Mutations in a minibinder against NrdI

The surface we are looking at belongs to NrdI, a protein from Bifidobacterium animalis subsp. lactis. The binder covers a hydrophobic patch where a loop and a strand lie beside the target's last helix, with exposed backbone along one side and charged side chains around the rim.

The target's sequence is: MSAVVYFSSASRNTERFVEHCDFPSCGVNVFRIPLQPNAAPLNVREPYIIIVPTYGGGDARKAVPPQVKRFLNDPANREWIRGVIASGNTNFGEAYAAAGPIISRKCHVPLMYRFELMGTREDVHAVREGVRRFFSDTPTD

The starting design, a minibinder of 90 residues, is: MIFEFDQDDSKVSLRTAIFIVYAYGNLLKKGTHPFVNKATKKELKILIRLAKKVKKKPKDKKERKAAKKAIKVFKKRLAKGGASDDDSDN

The two are predicted to dock like this:
């Protein structure tokens, strides 16, 4: 089993990117970290790549969404992370997609890709192919 | 820099190297992606090393071909970034 776990703010940029990648057609499950703080916690018990937006408008201290922090602070979720993909806004310069490096360092997994907002068609194709092949040796059953 | 490893790239998993081959091989070949066009020599050398890892341990012929193609693309870009437009016939 293999998965993409994502979080998307109310803007839905990350959600649109993930929809365009169409991971289910590749045999990769998709799980959404809930936006609402009182939603039931998401539990993922299979290898996953996490896809997250960057918060904070250029302030690295605020870069990782609280919902993502809660998900990854659960050790039972944390043990399954295999990589991170992050989006950002190049208008914030050095803080561009800063959620990526922060998660990469804390979880000891690679930051594998960065993209702008909802991504280009090139980003969608690259991430779809990269993720599909990353998990190609993992049986779906 | 589009990617970042917490540690030495020699410790990067084969799965991650496979991601690199398939995601970045096409992006660099086209040369149109704004961040990939700015890849440094250090980044390109890392991409080459990771693609070579896949070439050494491919799952099938298609994966070996993809790795070889990615290496060619990354080396071509490295030579362009690391050398002037001169002929390399020396």
């Amino acid at each position: 089993m293999s998965a993409v776990v994502y979080f998307s703010s109310a803007s839905r940029n990350t959600e649109r990117f993930v929809e365009h990648c169409d991971f289910p057609s590749c045999g990769v499950n998709v799980f959404r970290i809930p936006l609402q703080p009182n939603a039931a916690p998401l539990n993922v018990r299979e290898p996953y790549i996490i896809i997250v937006p960057t918060y904070g408008g250029g302030d690295a201290r605020k870069a990782v969404p609280p919902q993502v922090k809660r998900f990854l602070n659960d050790p039972a979720n944390r043990e399954w992370i295999r990589g991170v993909i992050a989006s950002g806004n190049t208008n914030f310069g050095e803080a561009y997609a800063a959620a990526g490096p922060i998660i990469s360092r804390k979880c000891h997994v690679p930051l594998m890709y960065r993209f702008e907002l909802m991504g280009t068609r090139e980003d969608v194709h690259a991430v779809r192919e990269g993720v599909r092949r990353f998990f190609s040796d993992t049986p779906t059953d | 820099m589009i990617f970042e490893f917490d540690q030495d790239d020699s410790k990067v998993s084969l799965r991650t190297a496979i991601f690199i081959v398939y995601a970045y091989g096409n992006l660099l070949k086209k040369g149109t992606h704004p961040f990939v066009n700015k890849a440094t020599k250090k980044e390109l050398k890392i991409l080459i090393r990771l693609a070579k890892k896949v070439k050494k341990k491919p799952k099938d012929k298609k994966e070996r071909k993809a790795a070889k193609k990615a290496i060619k693309v990354f080396k071509k870009r490295l030579a362009k970034g690391g050398a002037s437009d001169d002929d390399s016939d020396n």

Every structure and outcome here is a computer prediction, and none has been tested in the laboratory.

At the start, the binder's first helix lies across the target's Met112, Tyr113, Ala126 and Phe134, while its N-terminal loop runs alongside the target's Leu111. Each trial mutates the best binder so far, which we call the working design, and is compared with it. Mutated residues are always the binder's, and any residue numbered above 90 is the target's.

Trial 1. We begin with proline in place of Glu4, arginine in place of Tyr24 and tryptophan in place of Leu27. Glu4 forms a salt bridge with the target's Arg105 and pairs backbones with Leu111. On the first helix, Tyr24 hydrogen-bonds to the backbone of Met112, and both it and Leu27 rest on Tyr113. The variant comes out far behind in the prediction, with no reliable placement on the target. Proline lacks both a charge and a backbone NH, which may matter, but any of these mutations could be responsible.

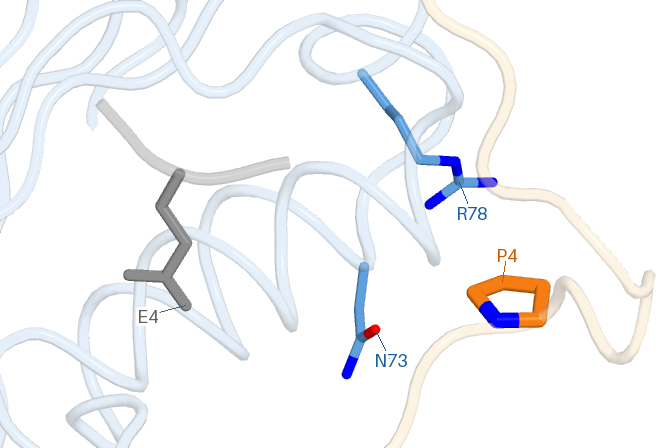
Proline in place of Glu4, with the binders superimposed, the old side chain gray, the new one orange and the target's Asn73 and Arg78 blue. Here and below, any dashes link polar atoms that lie close in one sampled model; a bond that most other predictions lack is treated as absent in the text.

Trial 2. Next come isoleucine in place of Arg15 and valine in place of Tyr24. Arg15 lies against the target's Phe134, near the like charge of its Arg82, while Tyr24 reaches the Met112 backbone. In the prediction this pair falls far behind, and the binder's position becomes uncertain. Valine cannot supply tyrosine's hydrogen bond, a plausible cause, although losing the arginine may also count.

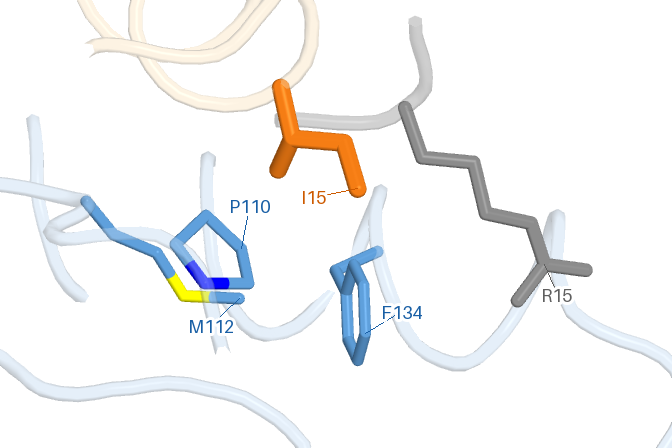
Isoleucine in place of Arg15, binders superimposed, with the target's Pro110, Met112 and Phe134.

Trial 3. Now we put tryptophan in place of Phe3, a loop residue touching the target's Met112, and leucine in place of Tyr22, which lies along Glu129 and Arg133. The result is far behind in the prediction, and no dependable complex emerges. Those long, charged side chains may prefer a flat ring to leucine, or the tryptophan may disturb the loop.

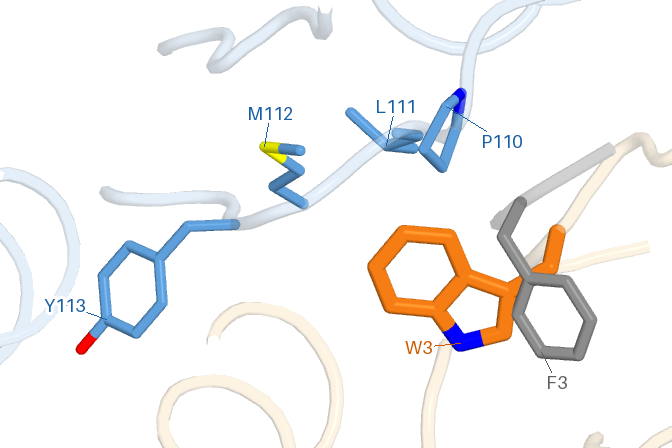
Tryptophan in place of Phe3, binders superimposed, with the target's Pro110, Leu111, Met112 and Tyr113.

Trial 4. This trial combines tryptophan in place of Tyr22, alanine in place of Leu27 and asparagine in place of His33. Tyr22 covers the target's Glu129 and Arg133, Leu27 touches Tyr113, Glu122 and Ala126, and His33 hydrogen-bonds from a loop to Asp123. The variant comes out about level in the prediction and is not kept. Tryptophan retains the tyrosine's partners, alanine reaches only Tyr113, and asparagine bonds to both Asp123 and the Arg114 backbone. Gains and losses may cancel.

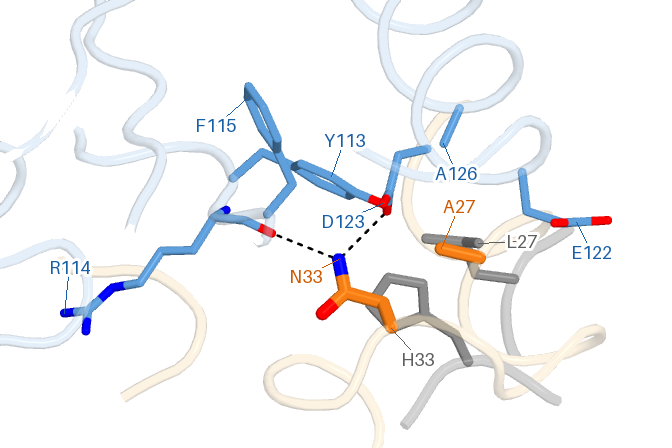
Asparagine in place of His33 and alanine in place of Leu27, with the target's Tyr113, Arg114, Glu122, Asp123 and Ala126.

Trial 5. Consider isoleucine in place of Thr16, which sits on the target's Pro110 and Met112, with valine in place of Leu27, over Tyr113, Glu122 and Ala126. The prediction hardly moves, so the working design stands. Isoleucine adds contact with Phe134, while valine keeps only Ala126. Both helix positions seem to tolerate a modest aliphatic side chain.

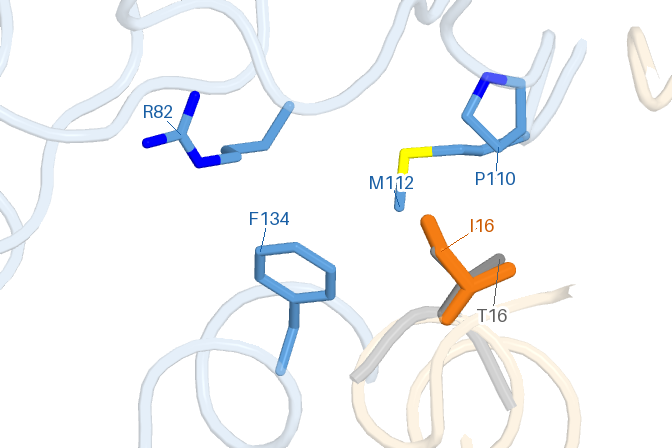
Isoleucine in place of Thr16, with the target's Arg82, Pro110, Met112 and Phe134.

Trial 6. Here we have tryptophan in place of Ile2, which only grazes the target's Met112 to Arg114, and phenylalanine in place of Thr16, on Pro110 and Met112. This design lands far behind in the prediction. Phenylalanine keeps the same neighbors, but the binder shifts, its Met1 losing a hydrogen bond to Arg114 and its Glu4 the salt bridge to Arg105. Extra bulk at either position probably displaces the N-terminal loop.

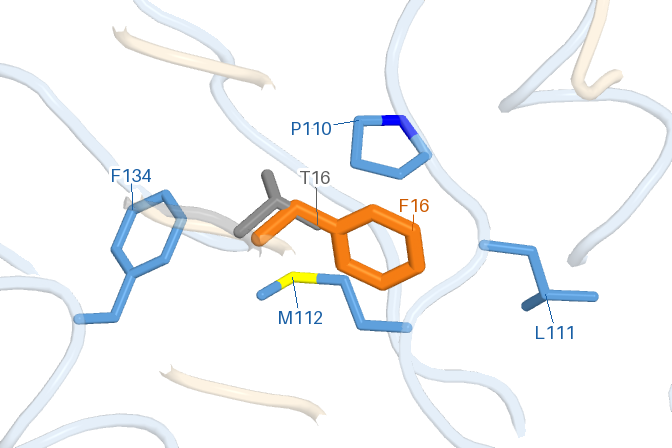
Phenylalanine in place of Thr16, with the target's Pro110, Leu111, Met112 and Phe134.

Trial 7. We now take tryptophan in place of Tyr22 by itself, over the target's Glu129 and Arg133. It comes out roughly even in the prediction, and tyrosine stays. The larger ring covers the same residues, suggesting that either aromatic face serves and that the hydroxyl is dispensable here.

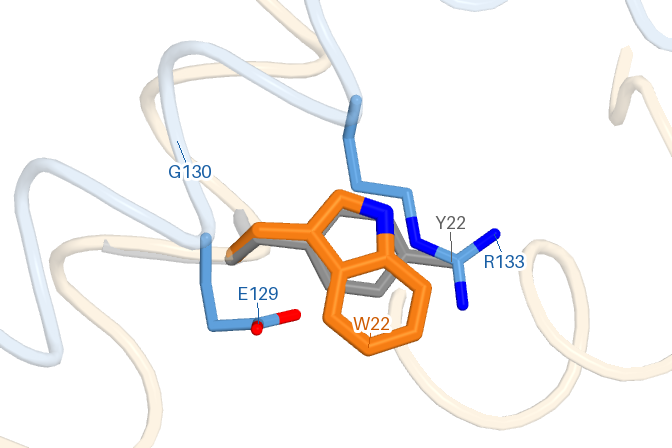
Tryptophan in place of Tyr22, with the target's Glu129, Gly130 and Arg133.

Trial 8. Two helix neighbors change together, with threonine in place of Arg15, which touches the target's Phe134, and histidine in place of Thr16, which touches Pro110 and Met112. The prediction puts the variant far behind and cannot place it with confidence. A polar ring may suit that hydrophobic spot poorly, and threonine lacks arginine's reach, but we cannot separate the effects.

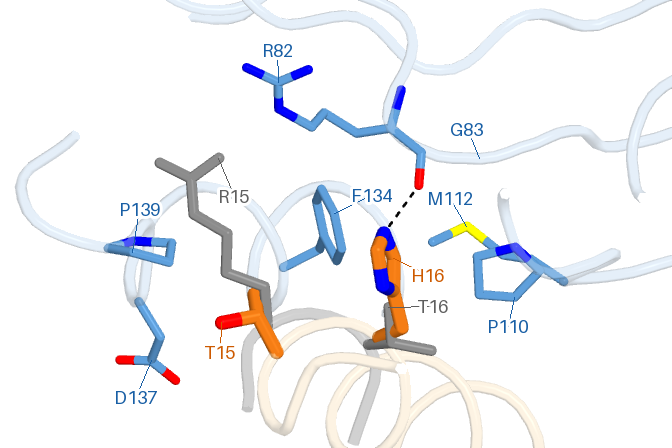
Threonine in place of Arg15 and histidine in place of Thr16, binders superimposed, with the target's Arg82, Pro110, Met112 and Phe134.

Trial 9. The mutations are valine in place of Ala23, arginine in place of Asn26 and aspartate in place of Glu63. Ala23 touches the target's Ala126, and the others have no consistent partner. This variant comes out ahead in the prediction and becomes the working design. Valine spans Tyr113 and Ala126, arginine lies against Ala126, and aspartate, on the binder's third helix, forms a salt bridge with Arg133. The binder's Lys30 also pairs with Glu122. Fuller packing and matched charges probably help, though the credit belongs to the set.

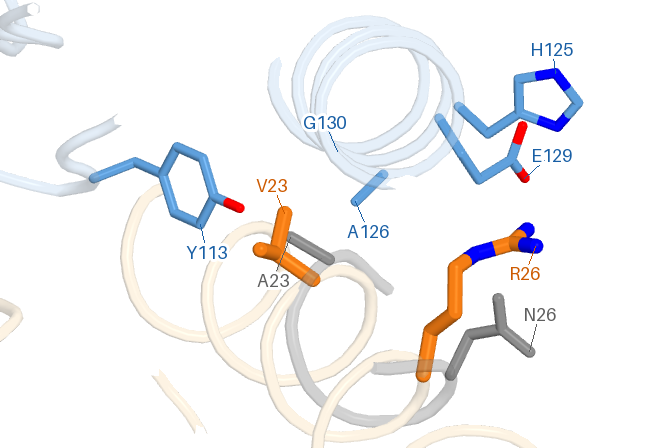
Valine in place of Ala23 and arginine in place of Asn26, with the target's Tyr113, His125 and Ala126.

Trial 10. We try serine in place of Asp60, a loop residue that also forms a salt bridge with the target's Arg133. The two designs are about level in the prediction, so aspartate remains. Serine hydrogen-bonds to the same arginine, and the binder's Asp63 may provide enough negative charge nearby.

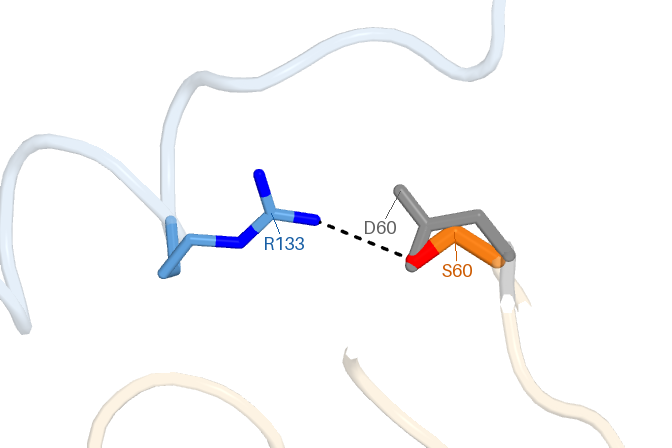
Serine in place of Asp60, with the target's Arg133.

Trial 11. Next are methionine in place of Phe19 and proline in place of Val23. Phe19 nestles among the target's Ile85, Met112, Tyr113, Gly130, Val131 and Phe134, and Val23 meets Tyr113 and Ala126. The pair comes out far behind in the prediction, without a trustworthy binding position. Methionine may fill the hollow less well than a ring, and proline may distort the helix, so either could be enough.

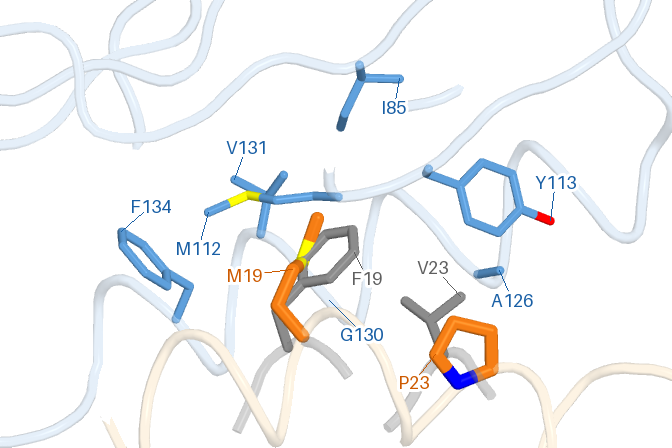
Methionine in place of Phe19 and proline in place of Val23, with the target's Ile85, Met112, Tyr113, Ala126 and Phe134.

Trial 12. Now take phenylalanine in place of Ile20, which just brushes the target's Met112, and alanine in place of Pro58, a loop residue with no lasting target contact. In the prediction this design moves ahead, and both mutations are carried forward. The ring settles against Met112 as the binder's Thr16 loses that contact. Alanine only skims Asp137, but the binder's neighboring Lys59 gains a backbone hydrogen bond to it. The benefit could come from aromatic packing on methionine, a more flexible loop, or both.

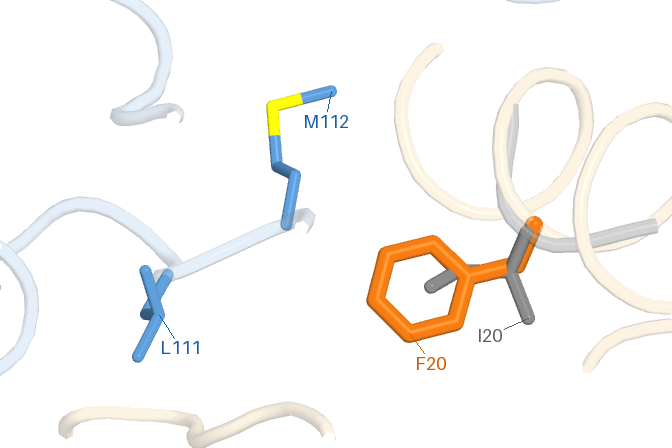
Phenylalanine in place of Ile20, with the target's Leu111 and Met112.

Trial 13. On this working design we revisit serine in place of Asp60, which still pairs with the target's Arg133. The predicted outcome is essentially unchanged, and the mutation is left out. This time serine scarcely reaches the arginine, which suggests that this particular salt bridge is expendable.

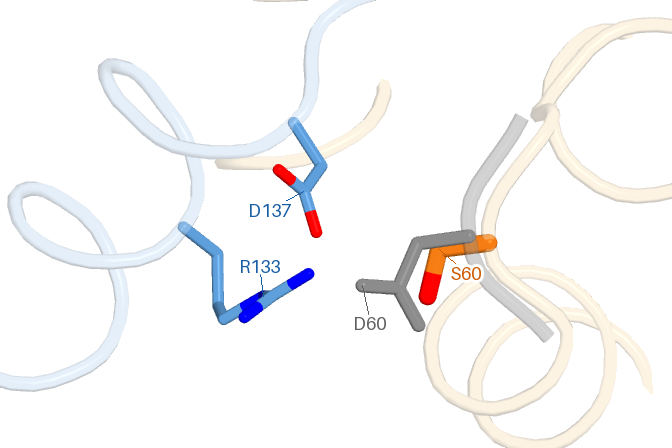
Serine in place of Asp60, with the target's Arg133 and Asp137.

Trial 14. We pair leucine in place of Phe20, on the target's Met112, with tryptophan in place of Tyr22, on Glu129 and Arg133. They come out about even with the working design in the prediction, and neither is adopted. Both keep their predecessors' partners, and the binder's Thr16 regains Met112. Position 20 therefore seems not to require a ring.

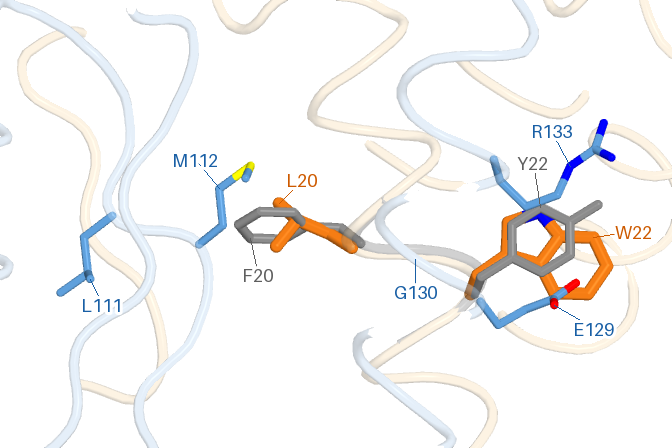
Leucine in place of Phe20 and tryptophan in place of Tyr22, with the target's Met112, Glu129 and Arg133.

Trial 15. This variant has tryptophan in place of both Phe3 and Tyr24. By now Phe3 only grazes the target's Leu111 and Met112, whereas Tyr24 still bonds to the Met112 backbone and rests on Tyr113. It comes out behind in the prediction. Trp3 remains marginal, and Trp24 makes no stable contact. Losing the tyrosine's interactions is the likelier cause, consistent with trials 1 and 2, although Tyr24 is never mutated alone.

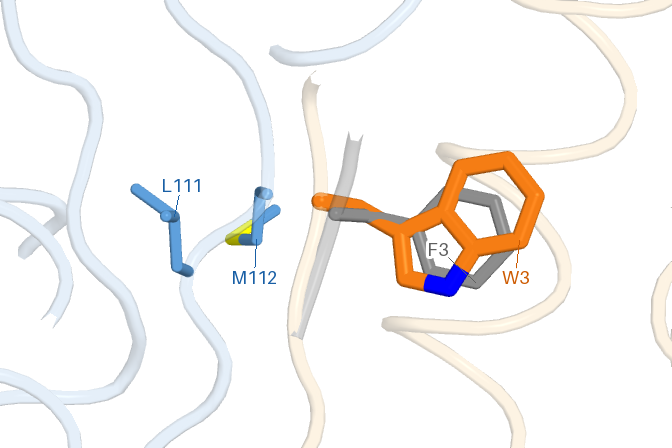
Tryptophan in place of Phe3, with the target's Leu111 and Met112.

Trial 16. Here tyrosine in place of Asp6 joins alanine in place of Leu27 and asparagine in place of His33. Asp6 hydrogen-bonds to the target's His108, Leu27 touches Tyr113, Glu122 and Ala126, and His33 bonds to Tyr113 and Asp123. The prediction shows a near tie, leaving the working design as it is. Tyrosine leans on His108, and alanine gives up most of leucine's packing. Asparagine keeps histidine's partners and adds the Arg114 backbone, perhaps compensating.

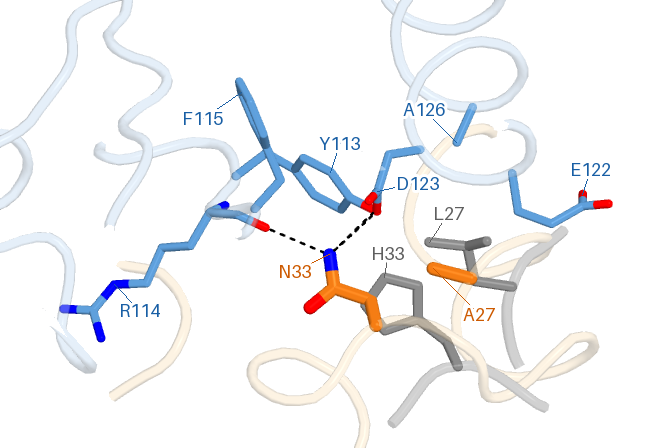
Asparagine in place of His33 and alanine in place of Leu27, with the target's Tyr113, Arg114, Glu122, Asp123 and Ala126.

Trial 17. We put alanine in place of Lys30, a helix residue that in the current model only brushes the target's Glu122. The variant finishes about level in the prediction, so lysine stays. Alanine makes a similarly faint contact. The lysine's salt bridge comes and goes between models, so it probably contributes little.

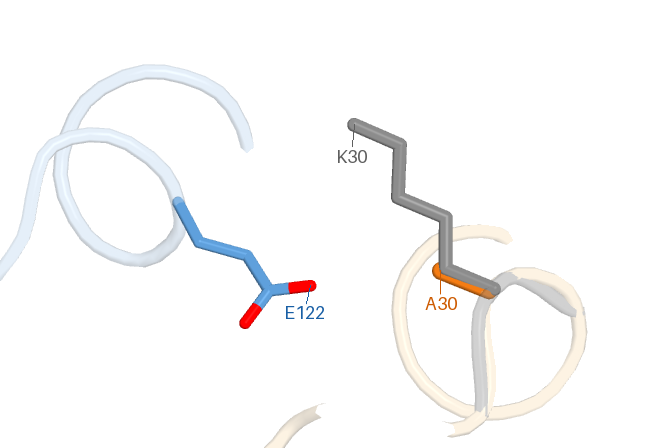
Alanine in place of Lys30, with the target's Glu122.

Trial 18. In the N-terminal loop we try leucine in place of Phe5, which rests on the target's Pro110. It comes out slightly ahead in the prediction and enters the working design. Leucine has only a light contact with Pro110, while the binder's Asp6 loses its hydrogen bond to His108 and gains packing against Val109. These contacts do not clearly explain the small gain.

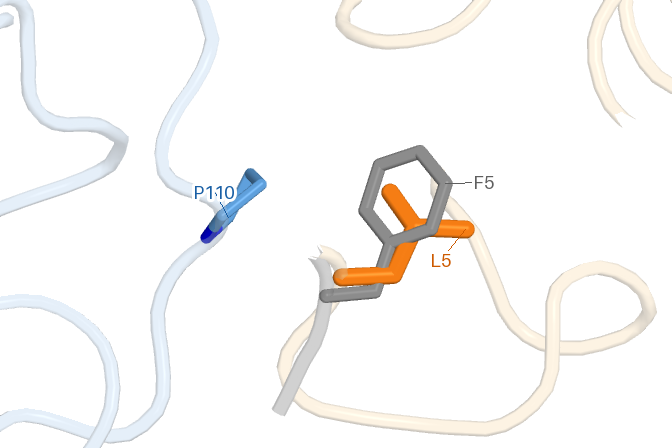
Leucine in place of Phe5, with the target's Pro110.

Trial 19. We combine phenylalanine in place of Asp6 with glycine in place of both His33 and Asn90. Asp6 touches the target's His108 and Val109, His33 bonds to Tyr113 and Asp123, and Asn90 has no regular partner. The prediction places this variant behind. Phenylalanine lies against Arg105 and His108, while neither glycine engages the target. Since an aromatic residue at position 6 is tolerated in trial 16, losing histidine's hydrogen bonds is the more likely cause.

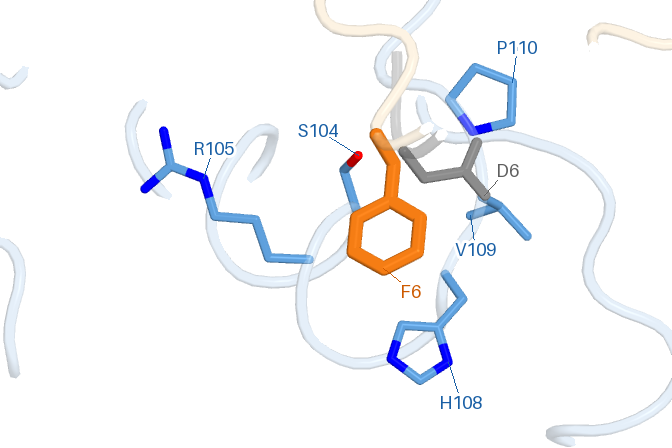
Phenylalanine in place of Asp6, with the target's Arg105, His108 and Val109.

The best design overall is the one from trial 18, carrying Leu5, Phe20, Val23, Arg26, Ala58 and Asp63. It comes out far ahead of the start in the prediction, with a confidently modelled interface.

Its sequence is: MIFELDQDDSKVSLRTAIFFVYVYGRLLKKGTHPFVNKATKKELKILIRLAKKVKKKAKDKKDRKAAKKAIKVFKKRLAKGGASDDDSDN

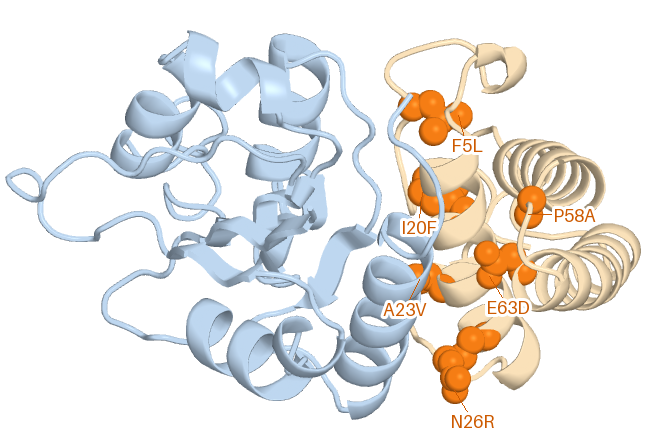
The whole final complex, with the target pale blue, the binder pale orange and the side chains that differ from the start as orange spheres.

So what does NrdI want from a binder? The predictions favor a helix with a well-filled hydrophobic face: phenylalanine at 19 in the hollow beside the target's Val131 and Phe134, phenylalanine or leucine at 20 on Met112, and valine at 23 between Tyr113 and Ala126. Alongside these, they favor tyrosine or tryptophan at 22 and a tyrosine at 24 that reaches the target's backbone.

At the rim, they favor histidine or asparagine at 33 for hydrogen bonding to Asp123, arginine at 26 against His125 and Ala126, and an acidic side chain near Arg133. The best design also retains its Glu4 and Arg15, while positions 27, 30 and 60 accept smaller residues.

The predictions argue against proline at 4 or 23, rings at 16, glycine at 33, and replacing the binder's Arg15, Phe19 or Tyr24. Each of those cautions rests on mutations made in combination, so each remains an inference about what this surface prefers.